The starting design is an antibody Fv modelled against the bacterial sulfur carrier protein ThiS. It sits with its three heavy-chain CDR loops across the target's strands and the loops beside them.

Target sequence: MRIELNDEAMQCVEGVSAAQLLAQLKLDRPGTALAVNQTILPRSQWPDYTLQEGDSLLLFQVIAGG

Starting design: VH: EVQLVQSGAEVKKPGESLKISCKGSGYRFSHHRPGWVRQMPGKGLEWMGDIFALIDESYYSEKFKVQVTISADKSISTAYLQWSSLKASDTAMYYCARHLSALIFAFDYWGQGTLVTVSS VL: DIVMTQTPLSLSVTPGQPASISCRSSQSLVDDDGDILLHWYLQKPGQSPQLLIYEGSNRFEGVPDRFSGSGSGTDFTLKISRVEAEDVGVYYCMQHIQSPYTFGQGTKVEIK

Predicted starting complex, target first:
């Protein structure tokens, strides 16, 4: 399955959740947030979101006070 | 090639409104955070604010928060800096710049600057 | 607000000689993850600023290796091992740990 993470194409196993992918890559650090296809995916929902073919993920740093 | 192209120089009078623009190309605009930096004549650099167009959130220096509006139009990869009523003290060079990534907040590419002159 | 103090404010250097610029912050620029949120910029005469060093010590792409950044906590240094004519301009440090994000007052580097 082909996806994008922060503008880089990658392959991942079908059925993987957002939480599983980010944990495997060691990118599930505190202070970050995730957008999937330009929509915020709340951190509590990362385990329940199954990645789809062609998903565009953007992991970004949360700005304090914002 | 990453480029930031700003709108041209402006000569205005006190009390007039102004909106200047910064068009990005060569990168995915919504994945970066354009910001605005002021340089008064002969002075240093001052951060004014940023916008993250993906979530339509603007972040302001408290000094500038009520003086300007920062906005973006994702469909044309353009950020804006806007005054509703200019003052002579707004005379300065205004740069747009983008952050290096969604995770690293250093301004890697800068526009050419827009000179704004406000005088009677 | 975090105050960024640069020294010296002006520096005149013989070509080929080293230069060193200090930046001191009023508060630590090290975040909870241990990252140093301090950046260095150069503004050449008549040009926009350009990024030299990000997060304390990382050279931006295309920046010559004669530029190096060091320091942690509140004390930071930009070094130019051998100053060249193209290095003339005003150097700024900037913190990005706490809003409002602030620059130092600048260090003007000239060739004598």
């Amino acid at each position: 399955m082909r996806i994008e993470l922060n503008d880089e194409a990658m392959q991942c196993v079908e059925g993987v959740s957002a939480a599983q992918l980010l944990a495997q890559l060691k990118l599930d650090r505190p202070g970050t947030a995730l957008a999937v296809n330009q929509t915020i995916l709340p951190r509590s929902q990362w385990p329940d979101y199954t990645l789809q073919e062609g998903d565009s993920l953007l992991l970004f740093q949360v700005i304090a006070g914002g | 090639e990453v480029q930031l192209v700003q709108s041209g120089a402006e000569v205005k009078k006190p009390g007039e409104s102004l909106k200047i623009s910064c068009k990005g190309s060569g990168y995915r605009f919504s994945h970066h955070r354009p910001g605005w930096v002021r340089q008064m004549p002969g002075k240093g650099l001052e951060w004014m604010g940023d916008i993250f167009a993906l979530i339509d959130e603007s972040y302001y220096s408290e000094k500038f928060k009520v003086q300007v509006t920062i906005s973006a139009d994702k469909s044309i990869s353009t950020a804006y800096l806007q005054w509703s009523s200019l003052k002579a003290s707004d005379t300065a060079m205004y740069y747009c710049a983008r952050h290096l990534s969604a995770l690293i907040f250093a301004f890697d590419y800068w526009g050419q600057g827009t000179l704004v002159t406000v005088s009677s | 607000d975090i105050v960024m103090t640069q020294t010296p404010l002006s520096l005149s250097v013989t070509p080929g000689q080293p230069a060193s610029i200090s930046c001191r912050s009023s508060q630590s620029l090290v975040d909870d993850d241990g990252d140093i949120l301090l950046h260095w910029y150069l503004q050449k005469p008549g040009q926009s600023p350009q990024l030299l060093i990000y997060e304390g010590s990382n050279r931006f792409e295309g920046v010559p290796d004669r530029f190096s950044g060091s320091g942690s906590g509140t004390d930071f240094t930009l070094k130019i091992s051998r100053v060249e004519a193209e290095d003339v301009g005003v150097y700024y440090c900037m913190q990005h740990i706490q809003s409002p994000y602030t620059f130092g007052q600048g260090t003007k580097v000239e060739i004598k």

Every structure here is predicted, and every effect comes from comparing modelled interfaces, with nothing measured. Residues are numbered sequentially along each chain, not by an antibody scheme.

In CDR-H1, heavy-chain Arg28 forms salt bridges with target Glu4 and Asp7, His31 hydrogen-bonds to target Asp7 and rests on target Leu58, and Arg33 hydrogen-bonds to the backbone of target Gln61. In CDR-H2, Phe52 covers target Leu58 and Phe60, Leu54 meets target Gln38, and Tyr59 lies against target Ile63. In CDR-H3, Ala102, Leu103 and Phe105 follow the target from Leu58 to Ile63, with a backbone hydrogen bond joining Ala102 to target Gln61.

Step 1 is heavy-chain L54S, and with it the predicted hold on the target loosens sharply. The leucine lies against target Gln38, whereas the serine variant cannot be placed on the target with confidence, so there are no new contacts to read. A small polar side chain probably offers too little surface here. The starting design remains the parent sequence.

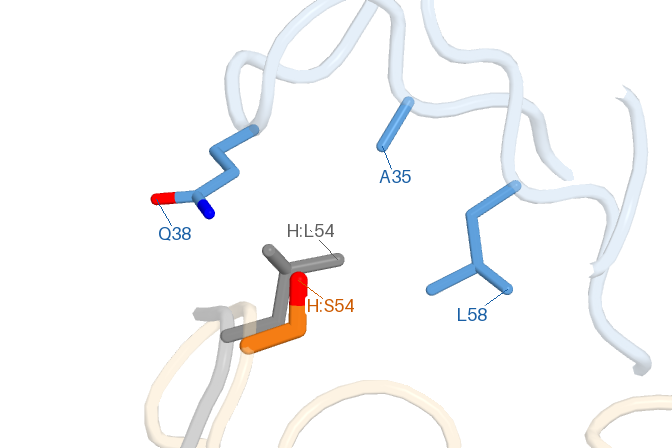
Heavy-chain L54S beside target Ala35, Gln38 and Leu58, with the old side chain gray, the new one orange and the target residues blue. Only one of the repeated predictions is pictured each time, with dashes for its possible hydrogen bonds; the text goes by what most predictions agree on, which may be fewer bonds.

Step 2, heavy-chain L54Q, yields a binder predicted to be looser than the parent sequence. Glutamine leaves target Gln38 for Leu58. Elsewhere, heavy-chain Ile55 reaches target Phe60 and light-chain Asp33 forms a salt bridge with target Arg29, but these additions do not make up the loss. Glutamine has more bulk than serine and does less harm, which suggests that both size and nonpolar character matter. Leu54 stays.

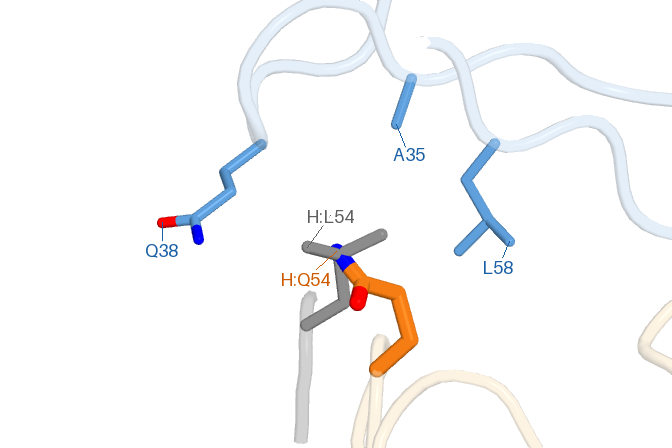
Heavy-chain L54Q with target Ala35, Gln38 and Leu58.

Step 3, variant heavy-chain H31I, leads to a large loss of predicted affinity. Histidine hydrogen-bonds to target Asp7 while touching both Asp7 and Leu58; with isoleucine, no reliable arrangement of the complex emerges. A branched hydrocarbon likely substitutes poorly for a flat, polar ring between an acid and a leucine. The edit is dropped.

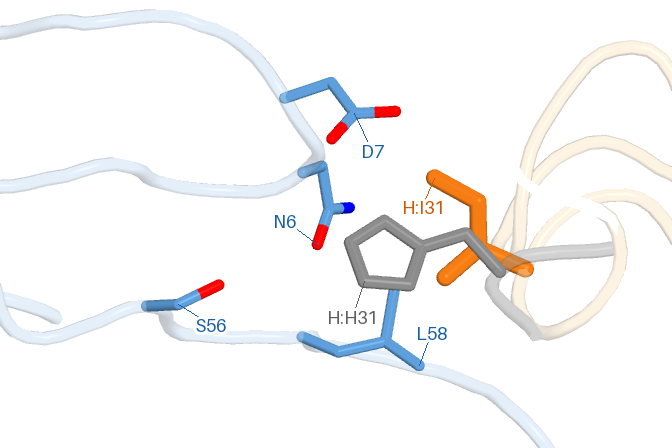
Heavy-chain H31I with target Asn6, Asp7, Ser56 and Leu58.

Step 4 compares light-chain D33F with the parent sequence, and the computed outcome is positive for binding. In the parent sequence this CDR-L1 aspartate has no consistent contact with the target. Phenylalanine settles against the target loop at Arg29 and Pro30, where the long arginine side chain and the proline ring plausibly offer surface for a larger, neutral residue. D33F is carried forward.

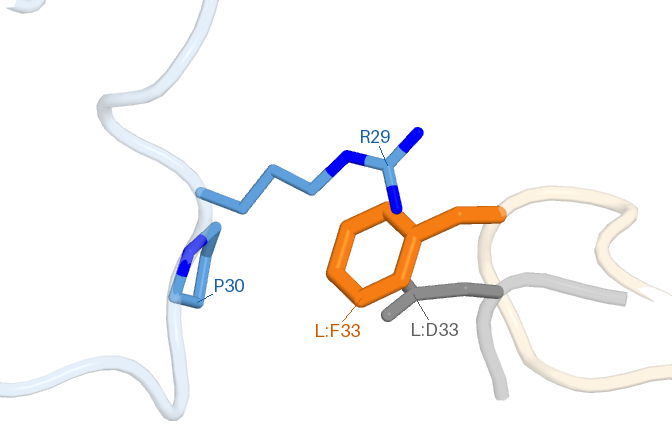
Light-chain D33F with target Arg29 and Pro30.

Step 5 brings heavy-chain L103I, and the modelled hold loosens. Both isomers touch target Leu59 and Phe60, so the contacts do not explain the difference. Isoleucine branches closer to the backbone, which may fit less comfortably against this strand. Leu103 is retained.

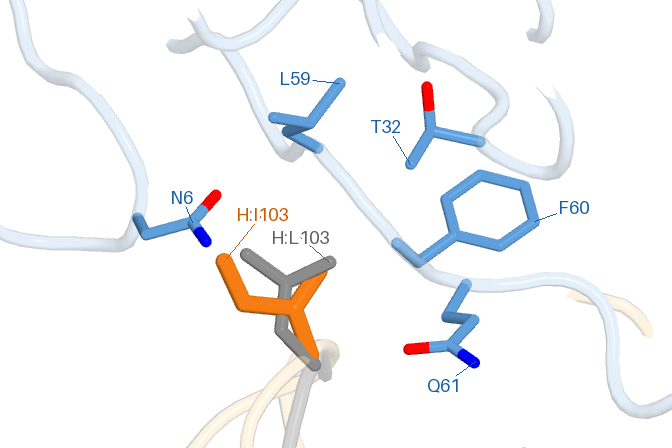
Heavy-chain L103I with target Asn6, Thr32, Leu59, Phe60 and Gln61.

Step 6 applies heavy-chain I55A and yields what is expected to be a looser binder. In the current parent sequence the isoleucine leans on target Ile40. Alanine keeps no lasting contact, and a new one between heavy-chain Arg33 and target Ile63 does not compensate. The likely cost is lost hydrophobic reach, and Ile55 stays.

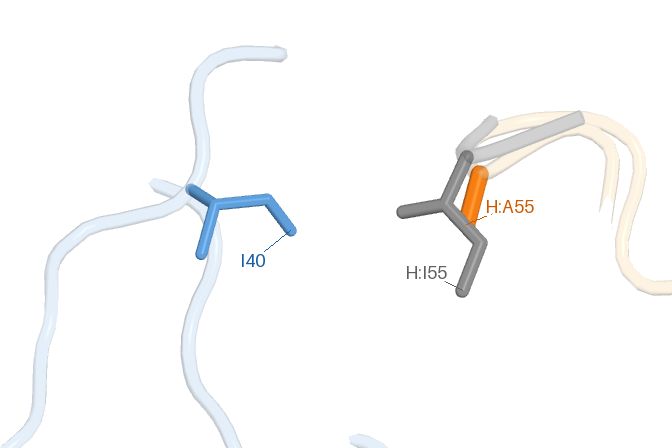
Heavy-chain I55A with target Ile40.

Step 7, variant heavy-chain L103Y, gives a loss of predicted affinity. Tyrosine keeps target Leu59 and Phe60 and extends to Asn6 and Leu27. Meanwhile heavy-chain Leu54, Ile55 and Ala102 lose touch with target Gln38, Ile40 and Leu58, respectively. The larger ring seems to win its own contacts by shifting the rest of the interface. Together with the isoleucine result, this points to a site that prefers the shape of leucine, which is kept.

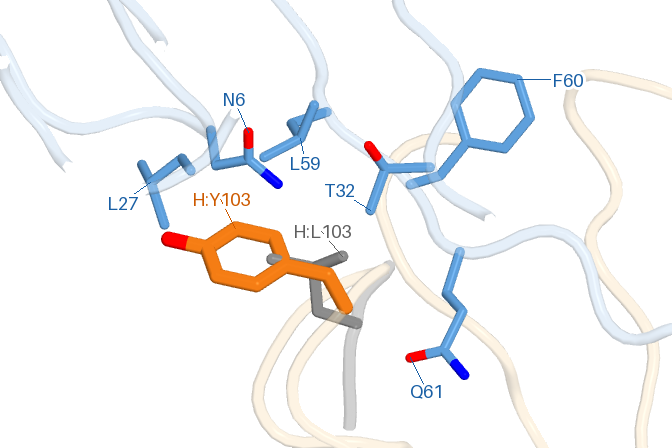
Heavy-chain L103Y with target Asn6, Leu27, Thr32, Leu59, Phe60 and Gln61.

Step 8 sets heavy-chain L54F against the parent sequence, and the computed outcome favors binding. Where leucine meets only target Gln38, phenylalanine spans Ala35, Gln38, Leu58 and Phe60. Heavy-chain Arg28 also comes to rest against target Asp7, while heavy-chain Phe52 and Ala102 give up target Leu58 and heavy-chain Ile55 leaves target Ile40. A broad ring appears to suit this mostly hydrophobic patch, consistent with the rising order of serine, glutamine, leucine and phenylalanine. L54F joins the parent sequence.

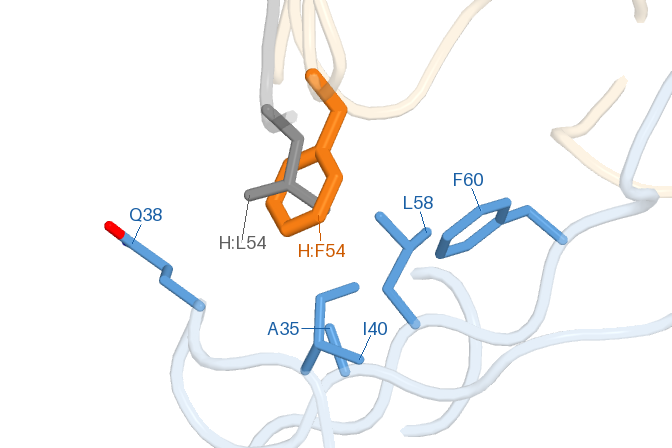
Heavy-chain L54F with target Ala35, Gln38, Ile40, Leu58 and Phe60.

Step 9 is light-chain F33Q, with which the predicted hold is essentially unchanged. Glutamine stays against target Arg29 but lets go of Pro30, and heavy-chain Arg28 loses its close packing with target Asp7. An aromatic ring therefore seems unnecessary. Phenylalanine and glutamine are both neutral and longer than the original aspartate, and either property could be what counts. Phe33 remains.

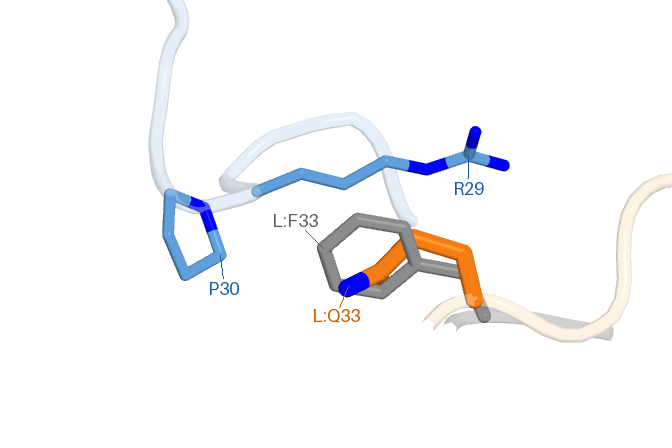
Light-chain F33Q with target Arg29 and Pro30.

Step 10, heavy-chain F52Y, produces a looser binder in the model. Phenylalanine rests on target Phe60, whereas tyrosine moves to Gln61 and hydrogen-bonds to its backbone. Heavy-chain Arg33 loses its own bond to that backbone, and heavy-chain Arg28 no longer presses against target Asp7. The added hydroxyl apparently just exchanges one hydrogen bond for another, at the price of an aromatic contact. Phe52 stays.

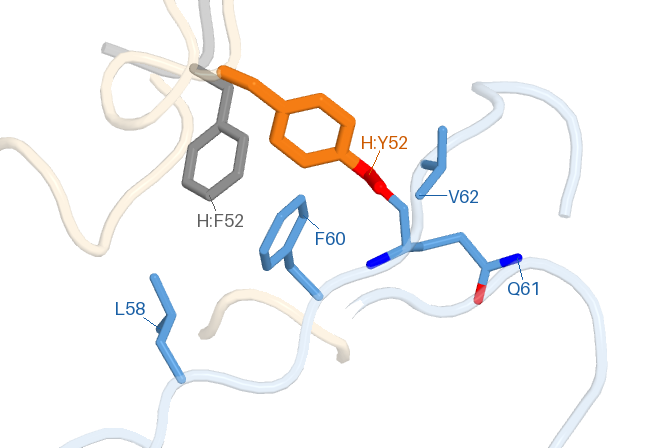
Heavy-chain F52Y with target Leu58, Phe60, Gln61 and Val62.

Step 11, variant heavy-chain H31A, shows a steep fall in predicted affinity. Alanine only grazes target Asp7 and Leu58, and the hydrogen bond is gone. Farther away, heavy-chain Ile55 loses target Phe60, its partner in the current parent sequence, and heavy-chain Tyr59 loses target Ile63. These changes in CDR-H2 suggest that the histidine helps seat more than its own loop. The edit is set aside.

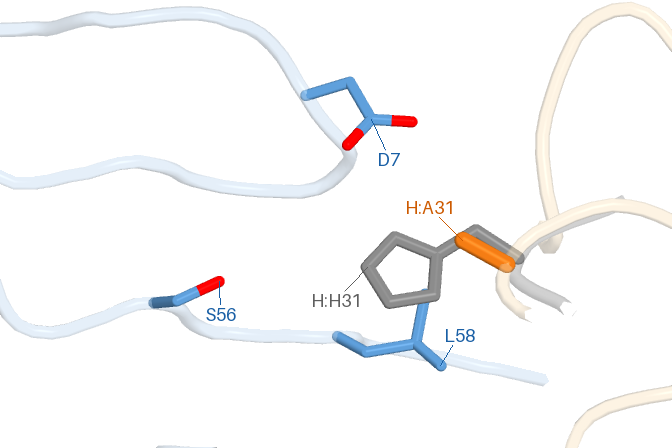
Heavy-chain H31A with target Asp7, Ser56 and Leu58.

Step 12 weighs heavy-chain R28H against the parent sequence, and the computed outcome is about flat for binding. Histidine still touches target Asp7 but makes neither of the salt bridges to Glu4 and Asp7. Those charge pairs may be worth little overall, as often happens when water competes for the same groups. Arg28 is retained.

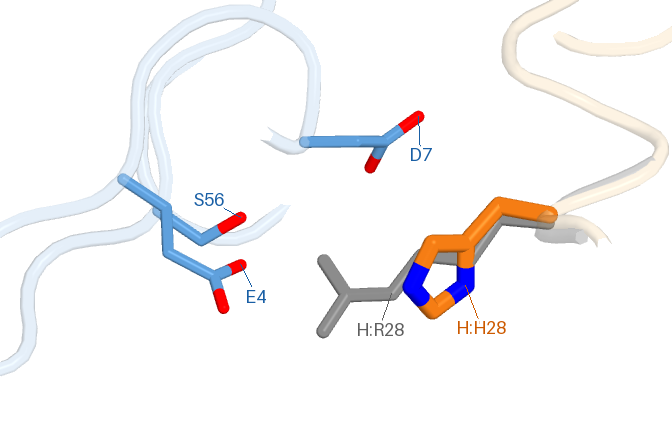
Heavy-chain R28H with target Glu4, Asp7 and Ser56.

Step 13 makes heavy-chain I55V, and the modelled hold stays much the same. Valine is a carbon smaller yet still reaches target Phe60. Given the earlier loss with alanine, a medium-sized branched hydrophobic residue seems sufficient. The parent sequence keeps Ile55.

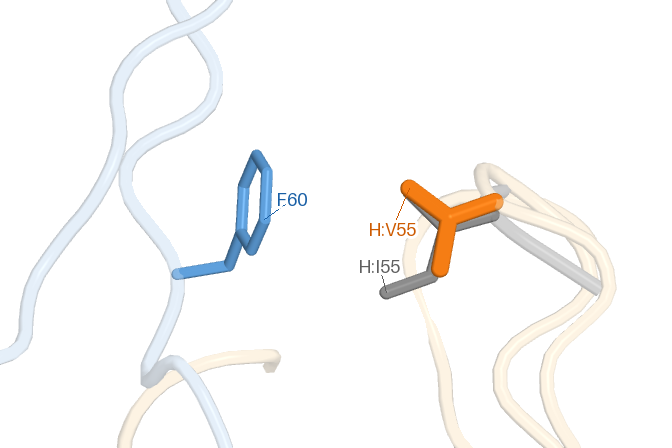
Heavy-chain I55V with target Phe60.

Step 14 applies light-chain H96T and yields a binder predicted to be tighter. Neither histidine nor threonine at this CDR-L3 position makes a persistent contact with the target, so the contacts leave the gain unexplained. An indirect effect on how the neighboring loops sit is possible. H96T is carried forward.

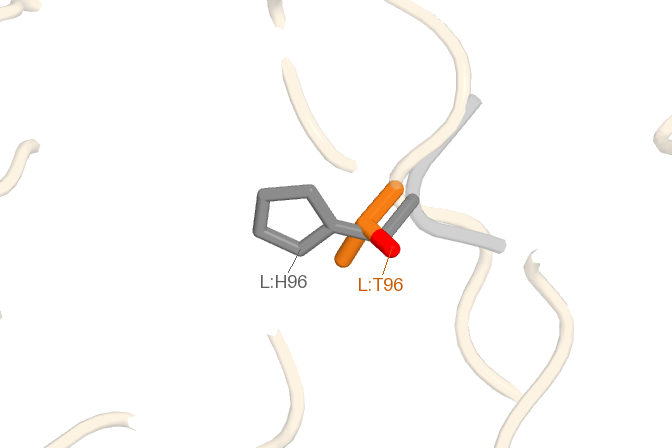
Light-chain H96T, with no target residue near enough to be drawn.

Step 15, variant heavy-chain S30A, comes out near parity in predicted affinity. Neither side chain engages the target in a sustained way, and the serine hydroxyl appears dispensable even though it sits next to heavy-chain His31. Ser30 stays.

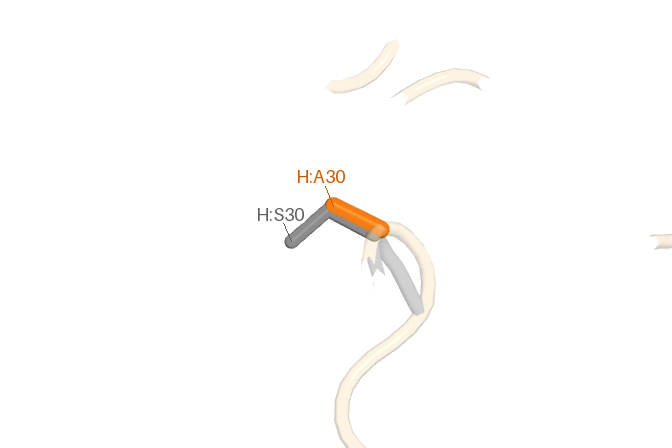
Heavy-chain S30A, with no target residue close enough to appear.

Step 16 compares heavy-chain H31T with the parent sequence, and the computed outcome is strongly negative for binding. Threonine keeps the hydrogen bond to target Asp7 and still touches Asp7 and Leu58, so the contacts do not account for the drop. Since isoleucine, alanine and threonine all fare badly, the site probably depends on the size and geometry of the imidazole ring, with a hydrogen bond alone being insufficient. His31 is kept.

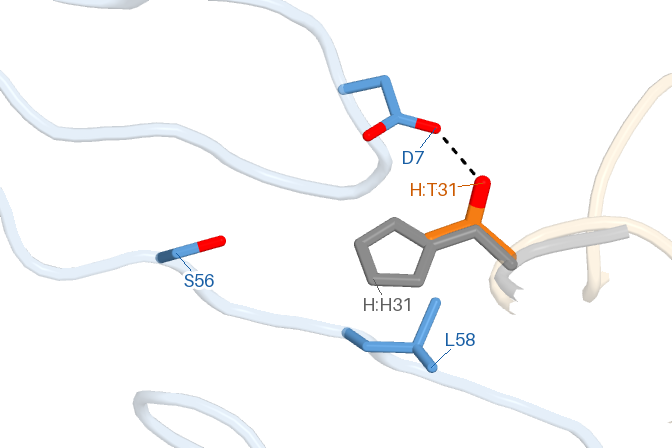
Heavy-chain H31T with target Asp7, Ser56 and Leu58.

The best design overall carries heavy-chain L54F and light-chain D33F/H96T. Its predicted binding is far better than that of the start, and its interface is modelled with moderate confidence.

Final design: VH: EVQLVQSGAEVKKPGESLKISCKGSGYRFSHHRPGWVRQMPGKGLEWMGDIFAFIDESYYSEKFKVQVTISADKSISTAYLQWSSLKASDTAMYYCARHLSALIFAFDYWGQGTLVTVSS VL: DIVMTQTPLSLSVTPGQPASISCRSSQSLVDDFGDILLHWYLQKPGQSPQLLIYEGSNRFEGVPDRFSGSGSGTDFTLKISRVEAEDVGVYYCMQTIQSPYTFGQGTKVEIK

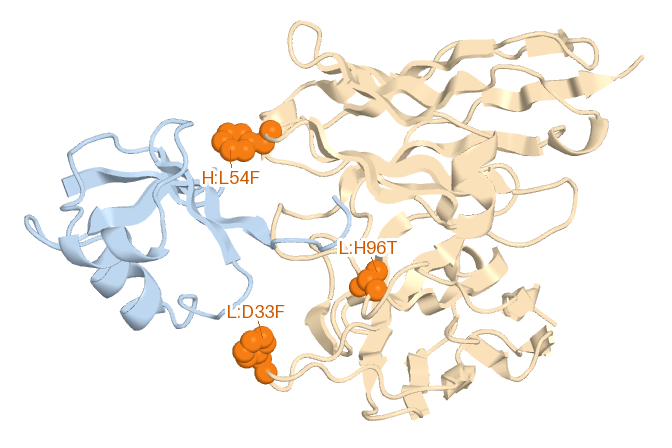
The whole final complex, with the target pale blue, the binder pale orange and the side chains that differ from the start as orange spheres.

The predictions favor a binder that covers the target's hydrophobic strand from Leu58 to Phe60 with well-fitted nonpolar side chains. On the heavy chain, that means phenylalanine at 52 and 54, isoleucine or valine at 55, and leucine at 103. Beside this patch they strongly favor heavy-chain His31, between target Asp7 and Leu58. Heavy-chain Arg33 and Ala102 hydrogen-bond to the backbone of target Gln61, and heavy-chain Tyr59 and Phe105 meet target Ile63, though no step tests these positions.

On the light chain, the predictions favor phenylalanine or glutamine at 33, against target Arg29, and threonine over histidine at 96. Heavy-chain positions 28 and 30 tolerate histidine and alanine, respectively. The heavy-chain changes to avoid are replacing His31, placing a small or polar residue at 54, trimming 55 to alanine, adding a hydroxyl at 52, and putting isoleucine or tyrosine at 103.